Reading an antibody interface with a glutaredoxin domain protein

The starting design is an antibody Fv set against a glutaredoxin domain-containing protein from unclassified Elusimicrobiota. Its heavy chain sits mainly on target loops, while its light chain lies along a lysine-rich helix.

Target sequence: MKKVVIYALSTCLWCKKTKKYFEEHGVPYEALDYDKQDEKKQAEMMKEMRAAGCSGSFPFLKVGNSCIQGYDPEEFQKLLEGK

Starting design: VH: QVQLVQSGAEVKKPGSSVKVSCKASGYTFILYAYSWVRQAPGQGLEYLGIIEVFSDETNYNEKFKGRVTITADKSTSTAYMELSSLRSEDTAVYYCARVSFSDSPDEPGEFVWGQGTMVTVSS VL: DVVMTQSPLSLPVTLGQPASISCRSSQSIDYGLGLNYLYWFQQRPGQSPRRLIYEISKRASGVPDRFSGSGSGTDFTLKISRVEAEDVGVYYCMQLRDYLFTFGQGTKLEIK

Computed backbone of the complex, before any changes:
Amino acid sequence: MKKVVIYALSTCLWCKKTKKYFEEHGVPYEALDYDKQDEKKQAEMMKEMRAAGCSGSFPFLKVGNSCIQGYDPEEFQKLLEGK
Amino acid sequence: QVQLVQSGAEVKKPGSSVKVSCKASGYTFILYAYSWVRQAPGQGLEYLGIIEVFSDETNYNEKFKGRVTITADKSTSTAYMELSSLRSEDTAVYYCARVSFSDSPDEPGEFVWGQGTMVTVSS
Amino acid sequence: DVVMTQSPLSLPVTLGQPASISCRSSQSIDYGLGLNYLYWFQQRPGQSPRRLIYEISKRASGVPDRFSGSGSGTDFTLKISRVEAEDVGVYYCMQLRDYLFTFGQGTKLEIK
């Protein structure tokens, strides 16, 4: 199963809904809250997000070689189906 | 501690516009959303809209779409609400509020209100 | 659009007695994922509102435990077990869905 990594803001509604989506579907994920990281880590996260071709905004999901920008349950469902 | 300080009271003529400011202090402005709510004299609370500062994404109450514009200035840590084509029924106290959905024990109570700005629309 | 309806709109209460305020939504506010954004705010005379209860039943920091919130689906209640003089003001319920807030009309609590 591909590892799901979520870059988030701890304060943002869409980020909270995204985490809850994977929790409710029993899918393990790693979350990094941007607002809880030091400046060096924040810069690394932003660079990675922009290089992946998604927007530099949250939530940002990294799954294998692809990314998902935002709370997008249709895209999340495709991930659960192994696509 | 977070403190939201709003601009001073305004008296406006019908048909004009008003722009109310909300300056945040004491924490990182870009991490939060800022909503605007008004209260006409003797009346209840009415939601206008919200901006998520990091993304500059806005959501507006449909009642006010076309008349309200909410913006944020990251360099001054200030959110703004502009209401155009003013009418007498727009007379109200306008509040800004900082909104957070964090579950952190350190951040409970992060629905923080400004002091309010009275806007009076009269001929 | 979700409409929030409070009752009563005026609530005179004797000091030390319980008070109960009802809030009903026009549709379920269970937005899935275990998320239920139902708030209660208190607005004392001449002041900005302040948060009392969030997520239906969780008390905000600094709120006395004589305040409690309950409910599910479309029906929600704020209770004050023993009203004190400082509780005078207007109480609003509010729901939010995807950054769209809807307030109830408010309930004015007065000491009789």
């Amino acid at each position: 199963m591909k590892k799901v990594v979520i870059y988030a803001l701890s304060t943002c509604l869409w980020c909270k809904k995204t985490k809850k989506y994977f929790e409710e579907h029993g899918v393990p994920y790693e979350a990094l809250d941007y607002d809880k990281q030091d400046e060096k880590k924040q810069a690394e996260m932003m660079k990675e997000m922009r290089a992946a071709g998604c927007s530099g905004s949250f939530p940002f999901l990294k799954v294998g070689n692809s990314c998902i920008q935002g709370y997008d349950p249709e895209e999340f469902q495709k991930l659960l189906e192994g696509k | 501690q977070v403190q939201l300080v709003q601009s001073g009271a305004e008296v406006k003529k019908p048909g004009s516009s008003v722009k109310v400011s909300c300056k945040a202090s004491g924490y990182t402005f870009i991490l939060y959303a800022y909503s605007w709510v008004r209260q006409a004299p003797g009346q209840g609370l009415e939601y206008l809209g919200i901006i998520e500062v990091f993304s500059d994404e806005t959501n507006y109450n449909e009642k006010f779409k076309g008349r309200v514009t909410i913006t944020a200035d990251k360099s001054t840590s200030t959110a703004y609400m502009e209401l155009s084509s003013l009418r007498s029924e727009d007379t109200a106290v306008y509040y800004c509020a900082r909104v957070s959905f964090s579950d952190s024990p350190d951040e409970p109570g992060e629905f923080v209100w400004g002091q309010g700005t009275m806007v009076t629309v009269s001929s | 659009d979700v409409v929030m309806t409070q009752s009563p709109l005026s609530l005179p209460v004797t000091l030390g007695q319980p008070a109960s305020i009802s809030c009903r939504s026009s549709q379920s506010i269970d937005y899935g994922l275990g998320l239920n954004y139902l708030y209660w705010f208190q607005q004392r005379p001449g002041q900005s509102p302040r948060r009392l209860i969030y997520e239906i039943s969780k008390r905000a920091s600094g709120v006395p435990d004589r305040f409690s919130g309950s409910g599910s689906g479309t029906d929600f209640t704020l209770k004050i077990s023993r009203v004190e003089a400082e509780d005078v003001g207007v109480y609003y319920c509010m729901q939010l869905r995807d950054y769209l807030f809807t307030f109830g009309q408010g309930t004015k609590l007065e000491i009789k």

Numbering runs sequentially along each chain, and antibody residues are marked heavy or light. The heavy chain surrounds target T11, the light chain covers target L13 and W14, and acidic side chains pair with target K16 and K17. All structures and binding effects here are predictions, not measurements, and may be mistaken. Each trial is compared with the baseline, the best design so far.

What does light D98V do in CDR-L3? Predicted affinity falls sharply. The aspartate rests against target W14 and forms a salt bridge with target K17. Valine cannot pair with that charge, a plausible cause, though the variant has no reliable modelled pose to inspect.

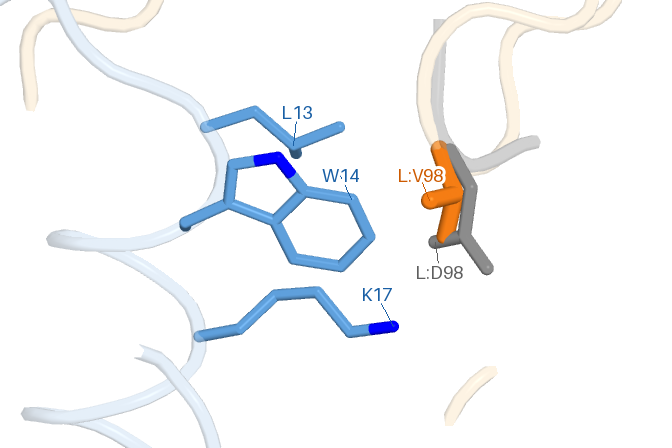
Light D98V is laid onto the baseline pose near target L13, W14 and K17, with the old side chain gray, the new one orange and the target's residues blue. Dashes in these pictures mark polar contacts in a single prediction; only those that persist from model to model count as bonds in the text.

How does heavy F101S fare in CDR-H3? It brings a large fall in predicted affinity. The phenylalanine lies against target C12 and L13 while its backbone hydrogen-bonds to target T11 and K16. With serine the complex cannot be placed confidently, suggesting that the backbone needs support from a hydrophobic side chain.

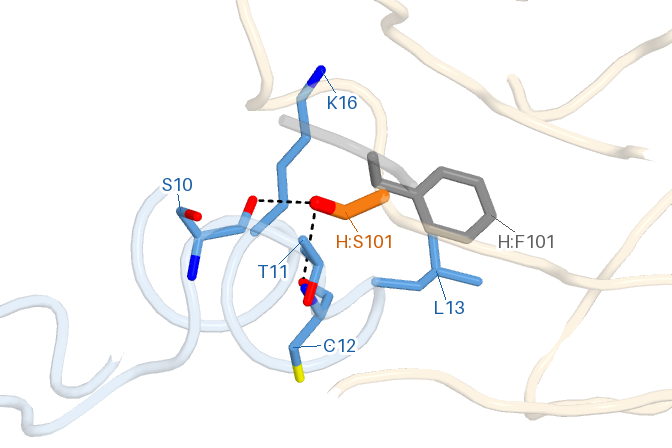
Heavy F101S is shown with target T11, C12, L13 and K16.

What follows from heavy L31F in CDR-H1? Predicted affinity rises greatly, and this becomes the baseline. Leucine touches target D35 and makes a backbone hydrogen bond to target T11. Phenylalanine keeps both and also reaches target L9 and Y34. The broader ring probably covers this hydrophobic patch better, outweighing a lost contact between light L35 and target K16.

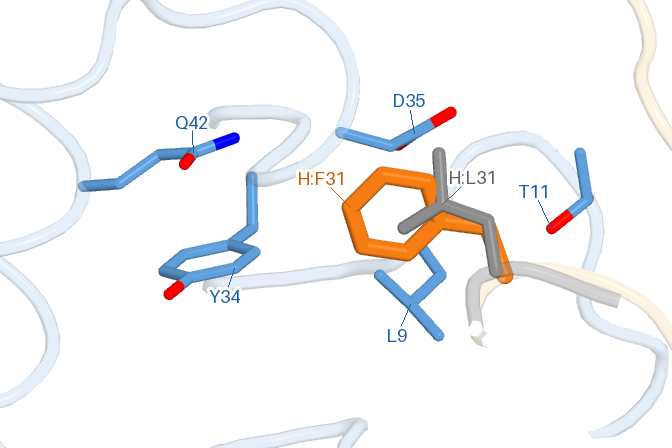
Heavy L31F appears among target L9, T11, Y34 and D35.

What happens with heavy S100K in CDR-H3? Predicted affinity falls steeply. The small serine sits against target T11, whereas the lysine variant yields no dependable pose. A long, positive side chain may be too crowded here, or repelled by the target's lysines.

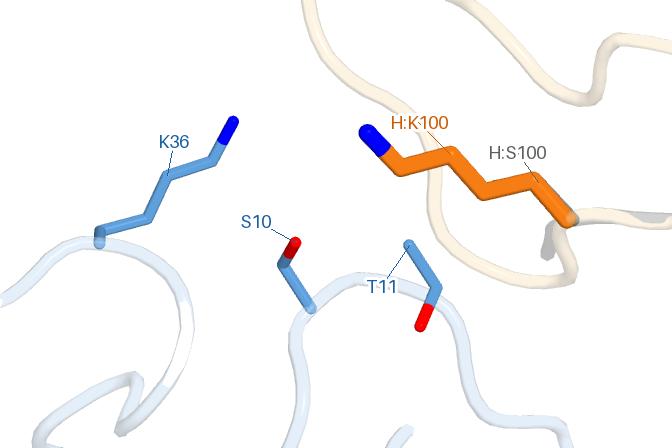
Heavy S100K is overlaid on the baseline pose beside target S10, T11 and K36.

How do heavy E52I/E57Q and light Y99I act together? Predicted affinity falls. The two CDR-H2 glutamates only graze the target, and their replacements make no lasting contact. Light Y99 lies against target L13 and W14, but isoleucine merely brushes the leucine, and light D98 loses its hold on target W14 and K17. A loosened CDR-L3 is a likely explanation, although no substitution is tested alone.

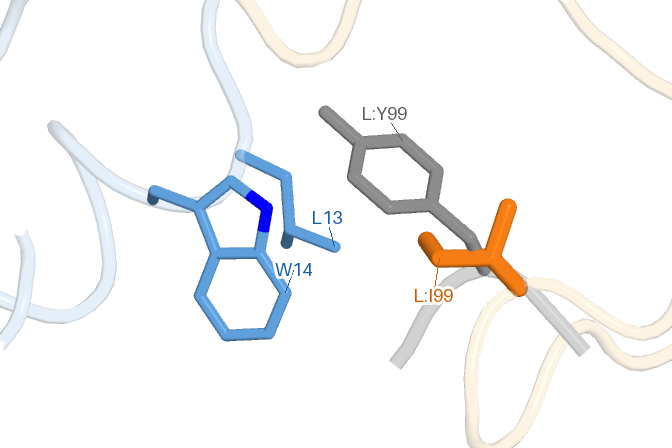
Light Y99I is shown with target L13 and W14.

What about methionine in CDR-L3, as light D98M? The fall in predicted affinity is large, and no trustworthy pose emerges. Methionine is longer and more flexible than valine but equally uncharged, which points again to the aspartate's salt bridge with target K17.

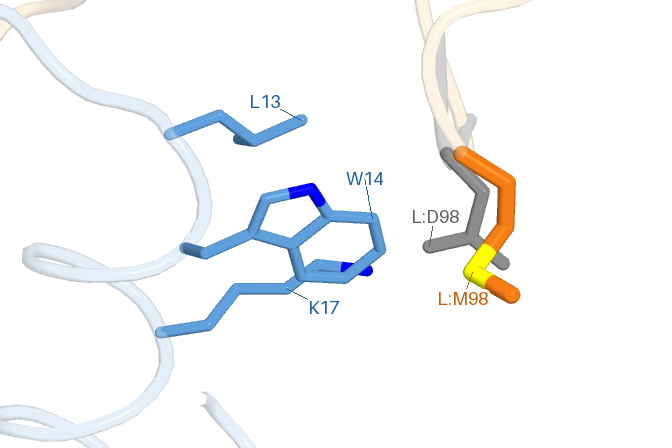
Light D98M is placed on the baseline pose near target L13, W14 and K17.

Which way does heavy S104D in CDR-H3 move the design? Predicted affinity rises, and the substitution joins the baseline. Serine hardly reaches target K36, while aspartate forms a salt bridge with it. The backbone of heavy F101 also hydrogen-bonds to target K16 again, so the new charge pair may help steady the loop.

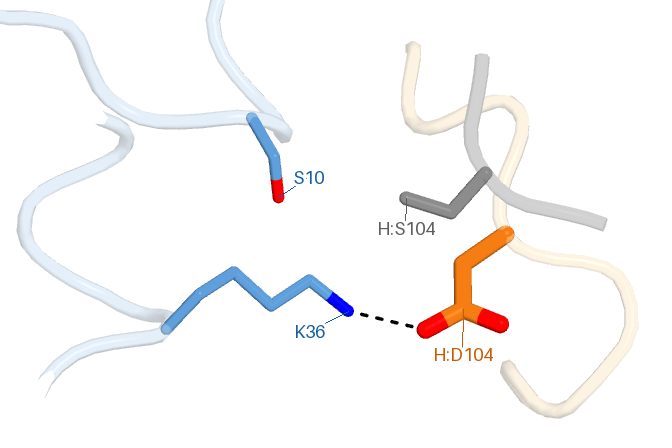
Heavy S104D appears beside target S10 and K36.

What comes of heavy D104T with light Y37D/Y99V? Predicted affinity falls a long way. Threonine gives up the salt bridge to target K36. The two tyrosines cover target L13, with light Y99 also bonding to its backbone and touching target W14, and their smaller replacements make only glancing contacts. Heavy S102 leaves target T11 as well. Any of these losses could contribute.

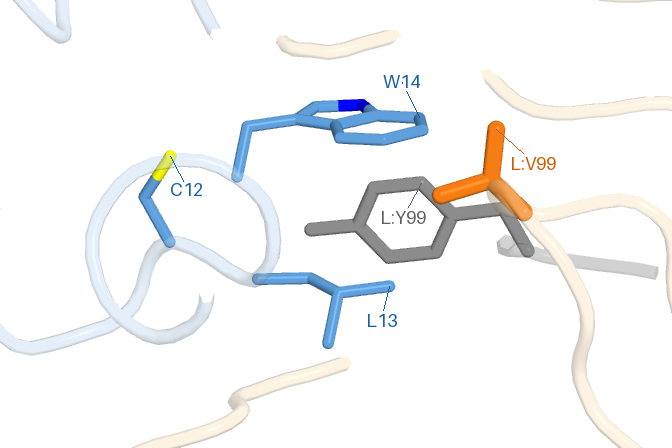
Light Y99V is drawn with target C12, L13 and W14.

How does light D98L compare with the baseline? Predicted affinity falls heavily. Leucine still lies against target W14, but the salt bridge to target K17 is gone. Light Y99 loses its bond to target L13 and its contact with target W14, and heavy F101 loses its bond to target K16. Hydrophobic contact alone apparently cannot replace this aspartate.

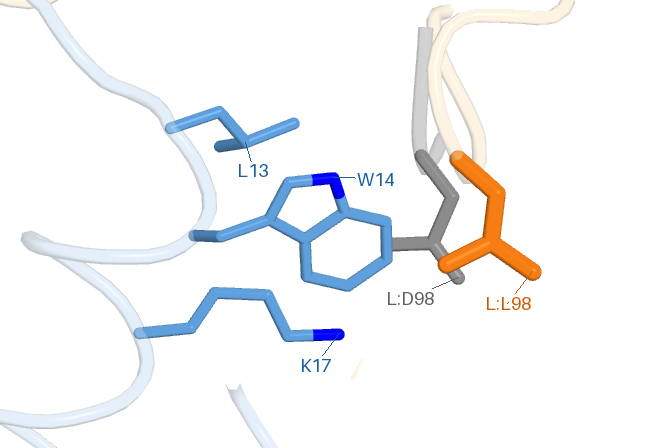
Light D98L is shown near target L13, W14 and K17.

What is the effect of heavy F31R? A steep fall in predicted affinity follows. Phenylalanine covers target L9, Y34 and D35, whereas the arginine variant has no convincing pose. Although arginine could in principle pair with target D35, this patch seems to prefer a ring.

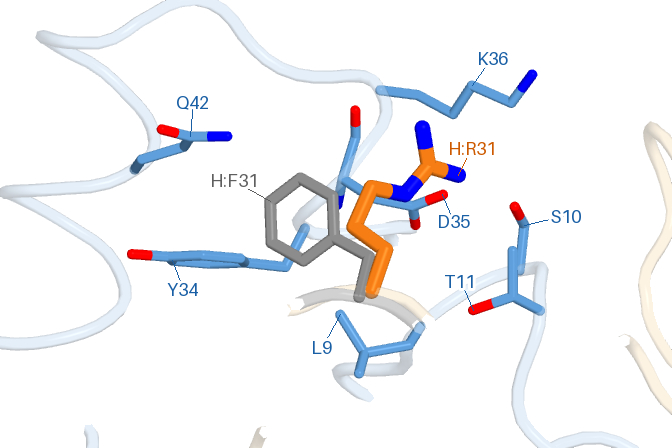
Heavy F31R is laid onto the baseline pose among target L9, T11, Y34, D35 and K36.

What does heavy F54W do in CDR-H2? Predicted affinity stays about level, so the baseline keeps phenylalanine. Tryptophan retains target L9 but trades target Y34 and F58 for C12. Elsewhere, light L35 gains contact with target K16 while light Y99 loses its bond to target L13. The exchanges appear to cancel.

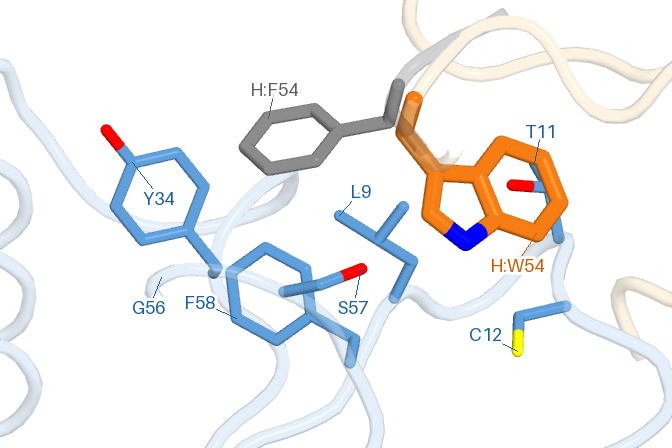
Heavy F54W appears with target L9, C12, Y34 and F58.

Where does heavy E52I with light Y31D/L96A lead? Predicted affinity rises, and all three enter the baseline. In CDR-L1, light Y31 has no stable partner, but aspartate forms a salt bridge with target K17. Heavy I52 only grazes target W14 and light A96 only grazes target L13, much like their predecessors. Heavy E57 gains a hydrogen bond to target W14, light L35 reaches target K16, and light L33 leaves target E24. The salt bridge is an appealing explanation, but its share cannot be separated.

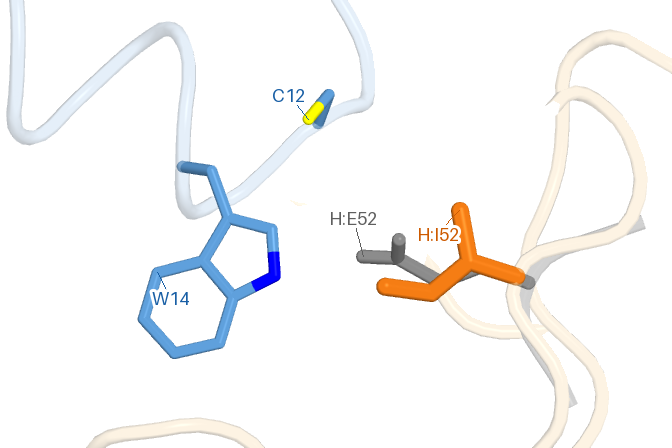
Heavy E52I is shown beside target C12 and W14.

What results from heavy F54Y with light Y37L/D98W? Predicted affinity falls. Heavy Y54 keeps target L9 and F58 but loses Y34 and S57, while light L37 still touches target L13. Light W98 lies against target W14 and K17 without a salt bridge. Light L35 also leaves target K17 and K20, and light L33 gains target Y71. The fall is milder than with earlier replacements of light D98, perhaps because light D31 now offers the lysine another partner.

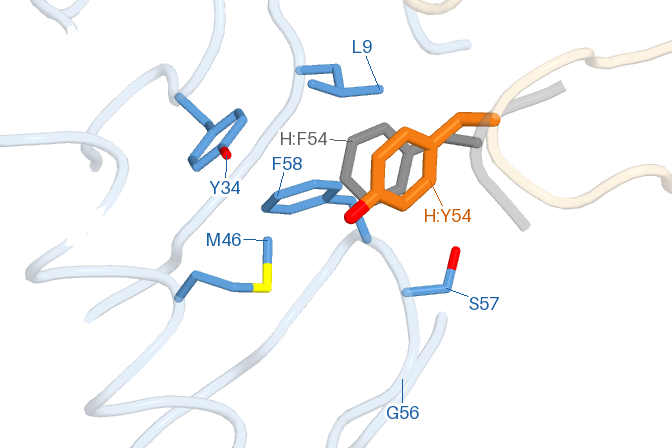
Heavy F54Y is drawn among target L9, Y34, S57 and F58.

How does CDR-H2 respond to heavy F54N/S55Y/E57L? There is a fall in predicted affinity. Asparagine keeps only target L9 of the ring's four partners. Heavy Y55, replacing a serine that hardly reaches the target, contacts target W14 and F58 and bonds to the latter's backbone. Heavy L57 touches target W14 in place of a hydrogen bond, joined by heavy I52. Meanwhile light D98 leaves that tryptophan and light D31 loses its salt bridge. The new contacts seem not to repay those lost.

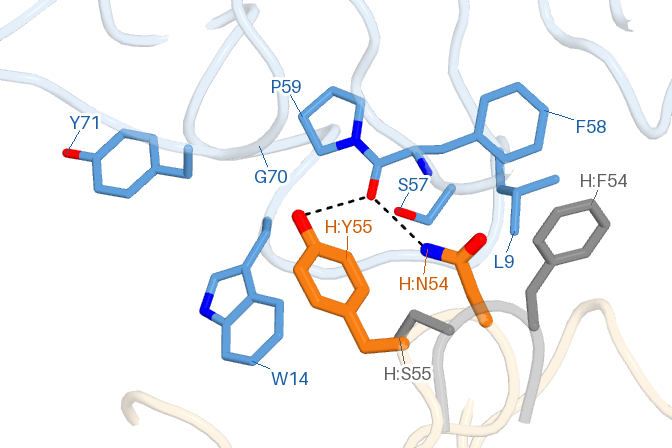
Heavy F54N/S55Y appears with target L9, W14, S57 and F58.

What about light A96R in CDR-L3? Predicted affinity is essentially unchanged, and alanine stays. Either side chain only skims target L13, which may explain the tolerance. Heavy F101 gains contact with target C12 and light Y37 bonds to target K17, while heavy E57 and light D98 lose their interactions with target W14.

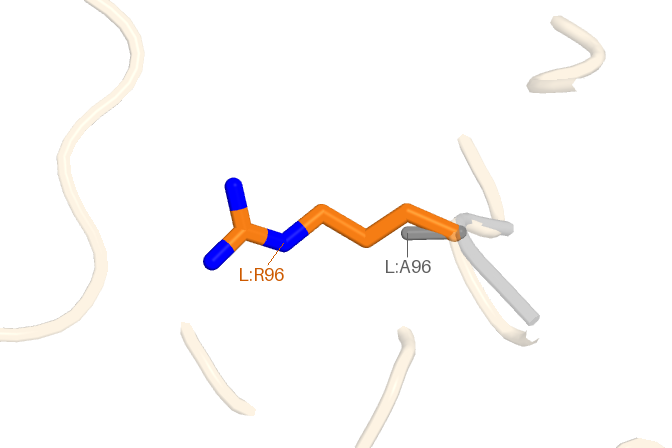
Light A96R is shown with no target residue near enough to draw.

What happens with heavy F54L/F101V/D103Y? Predicted affinity falls sharply. Leucine keeps target L9 and F58 but loses Y34 and S57. Valine preserves the backbone bond to target T11 and contact with target L13, but not the bond to target K16. Tyrosine spreads over target L9, S10, C15, K16 and K19 and bonds to the backbone of the first, yet sacrifices the salt bridge to target K16. Broader contact may be a poor trade for that charge pair, though any of the three could be responsible.

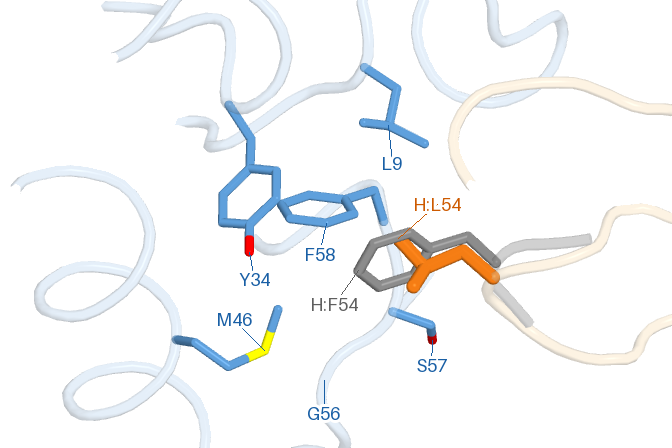
Heavy F54L is drawn with target L9, Y34, S57 and F58.

How does heavy I30K/F31Y/E110Q fare? Predicted affinity holds about steady, and the baseline stands. Heavy positions 30 and 110 have no lasting target contact before or after. Tyrosine keeps the phenylalanine's contacts and adds a hydrogen bond to target Q42, with no evident net benefit in this combination.

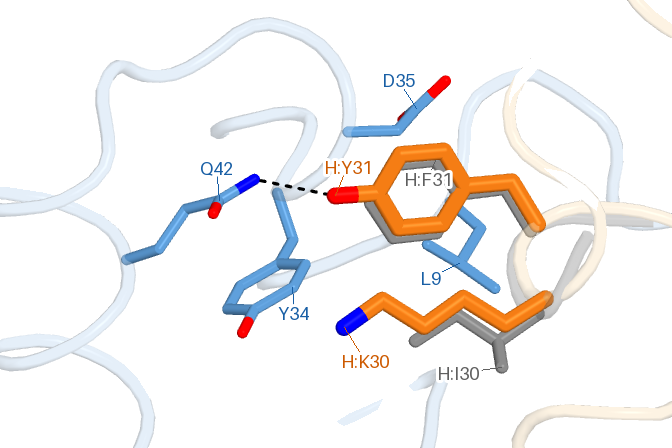
Heavy I30K/F31Y is shown with target L9, Y34, D35 and Q42.

The best design overall carries heavy L31F/E52I/S104D and light Y31D/L96A, and its predicted affinity is far above that of the start.

Final design: VH: QVQLVQSGAEVKKPGSSVKVSCKASGYTFIFYAYSWVRQAPGQGLEYLGIIIVFSDETNYNEKFKGRVTITADKSTSTAYMELSSLRSEDTAVYYCARVSFSDDPDEPGEFVWGQGTMVTVSS VL: DVVMTQSPLSLPVTLGQPASISCRSSQSIDDGLGLNYLYWFQQRPGQSPRRLIYEISKRASGVPDRFSGSGSGTDFTLKISRVEAEDVGVYYCMQARDYLFTFGQGTKLEIK

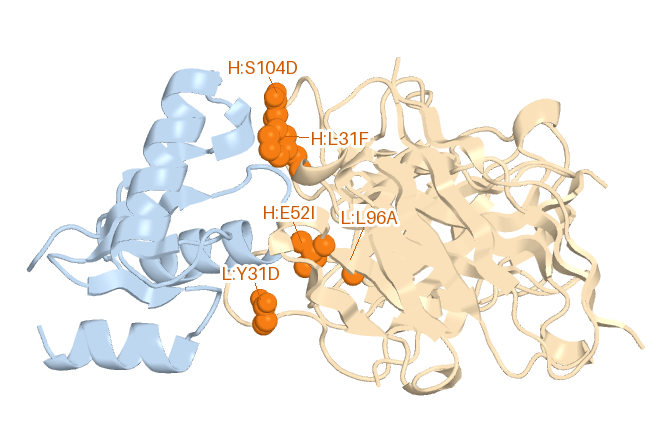
The whole final complex has the target in pale blue, the antibody in pale orange and the side chains that differ from the start as orange spheres.

Against this target, the predictions favor acidic side chains facing the lysines: heavy D103 and light E55 at target K16, light D31 and D98 at target K17, and heavy D104 at target K36. They also favor aromatic rings on the hydrophobic patches. Phenylalanine or probably tyrosine suits heavy position 31, and phenylalanine or tryptophan suits heavy 54, both beside target L9. Heavy F101 and light Y37 and Y99 cover target L13, while a small serine at heavy 100 fits against target T11.

The changes to avoid, by the same predictions, are trading a salt bridge for hydrophobic bulk, shrinking the interface rings, and placing long positive side chains at heavy positions 31 or 100.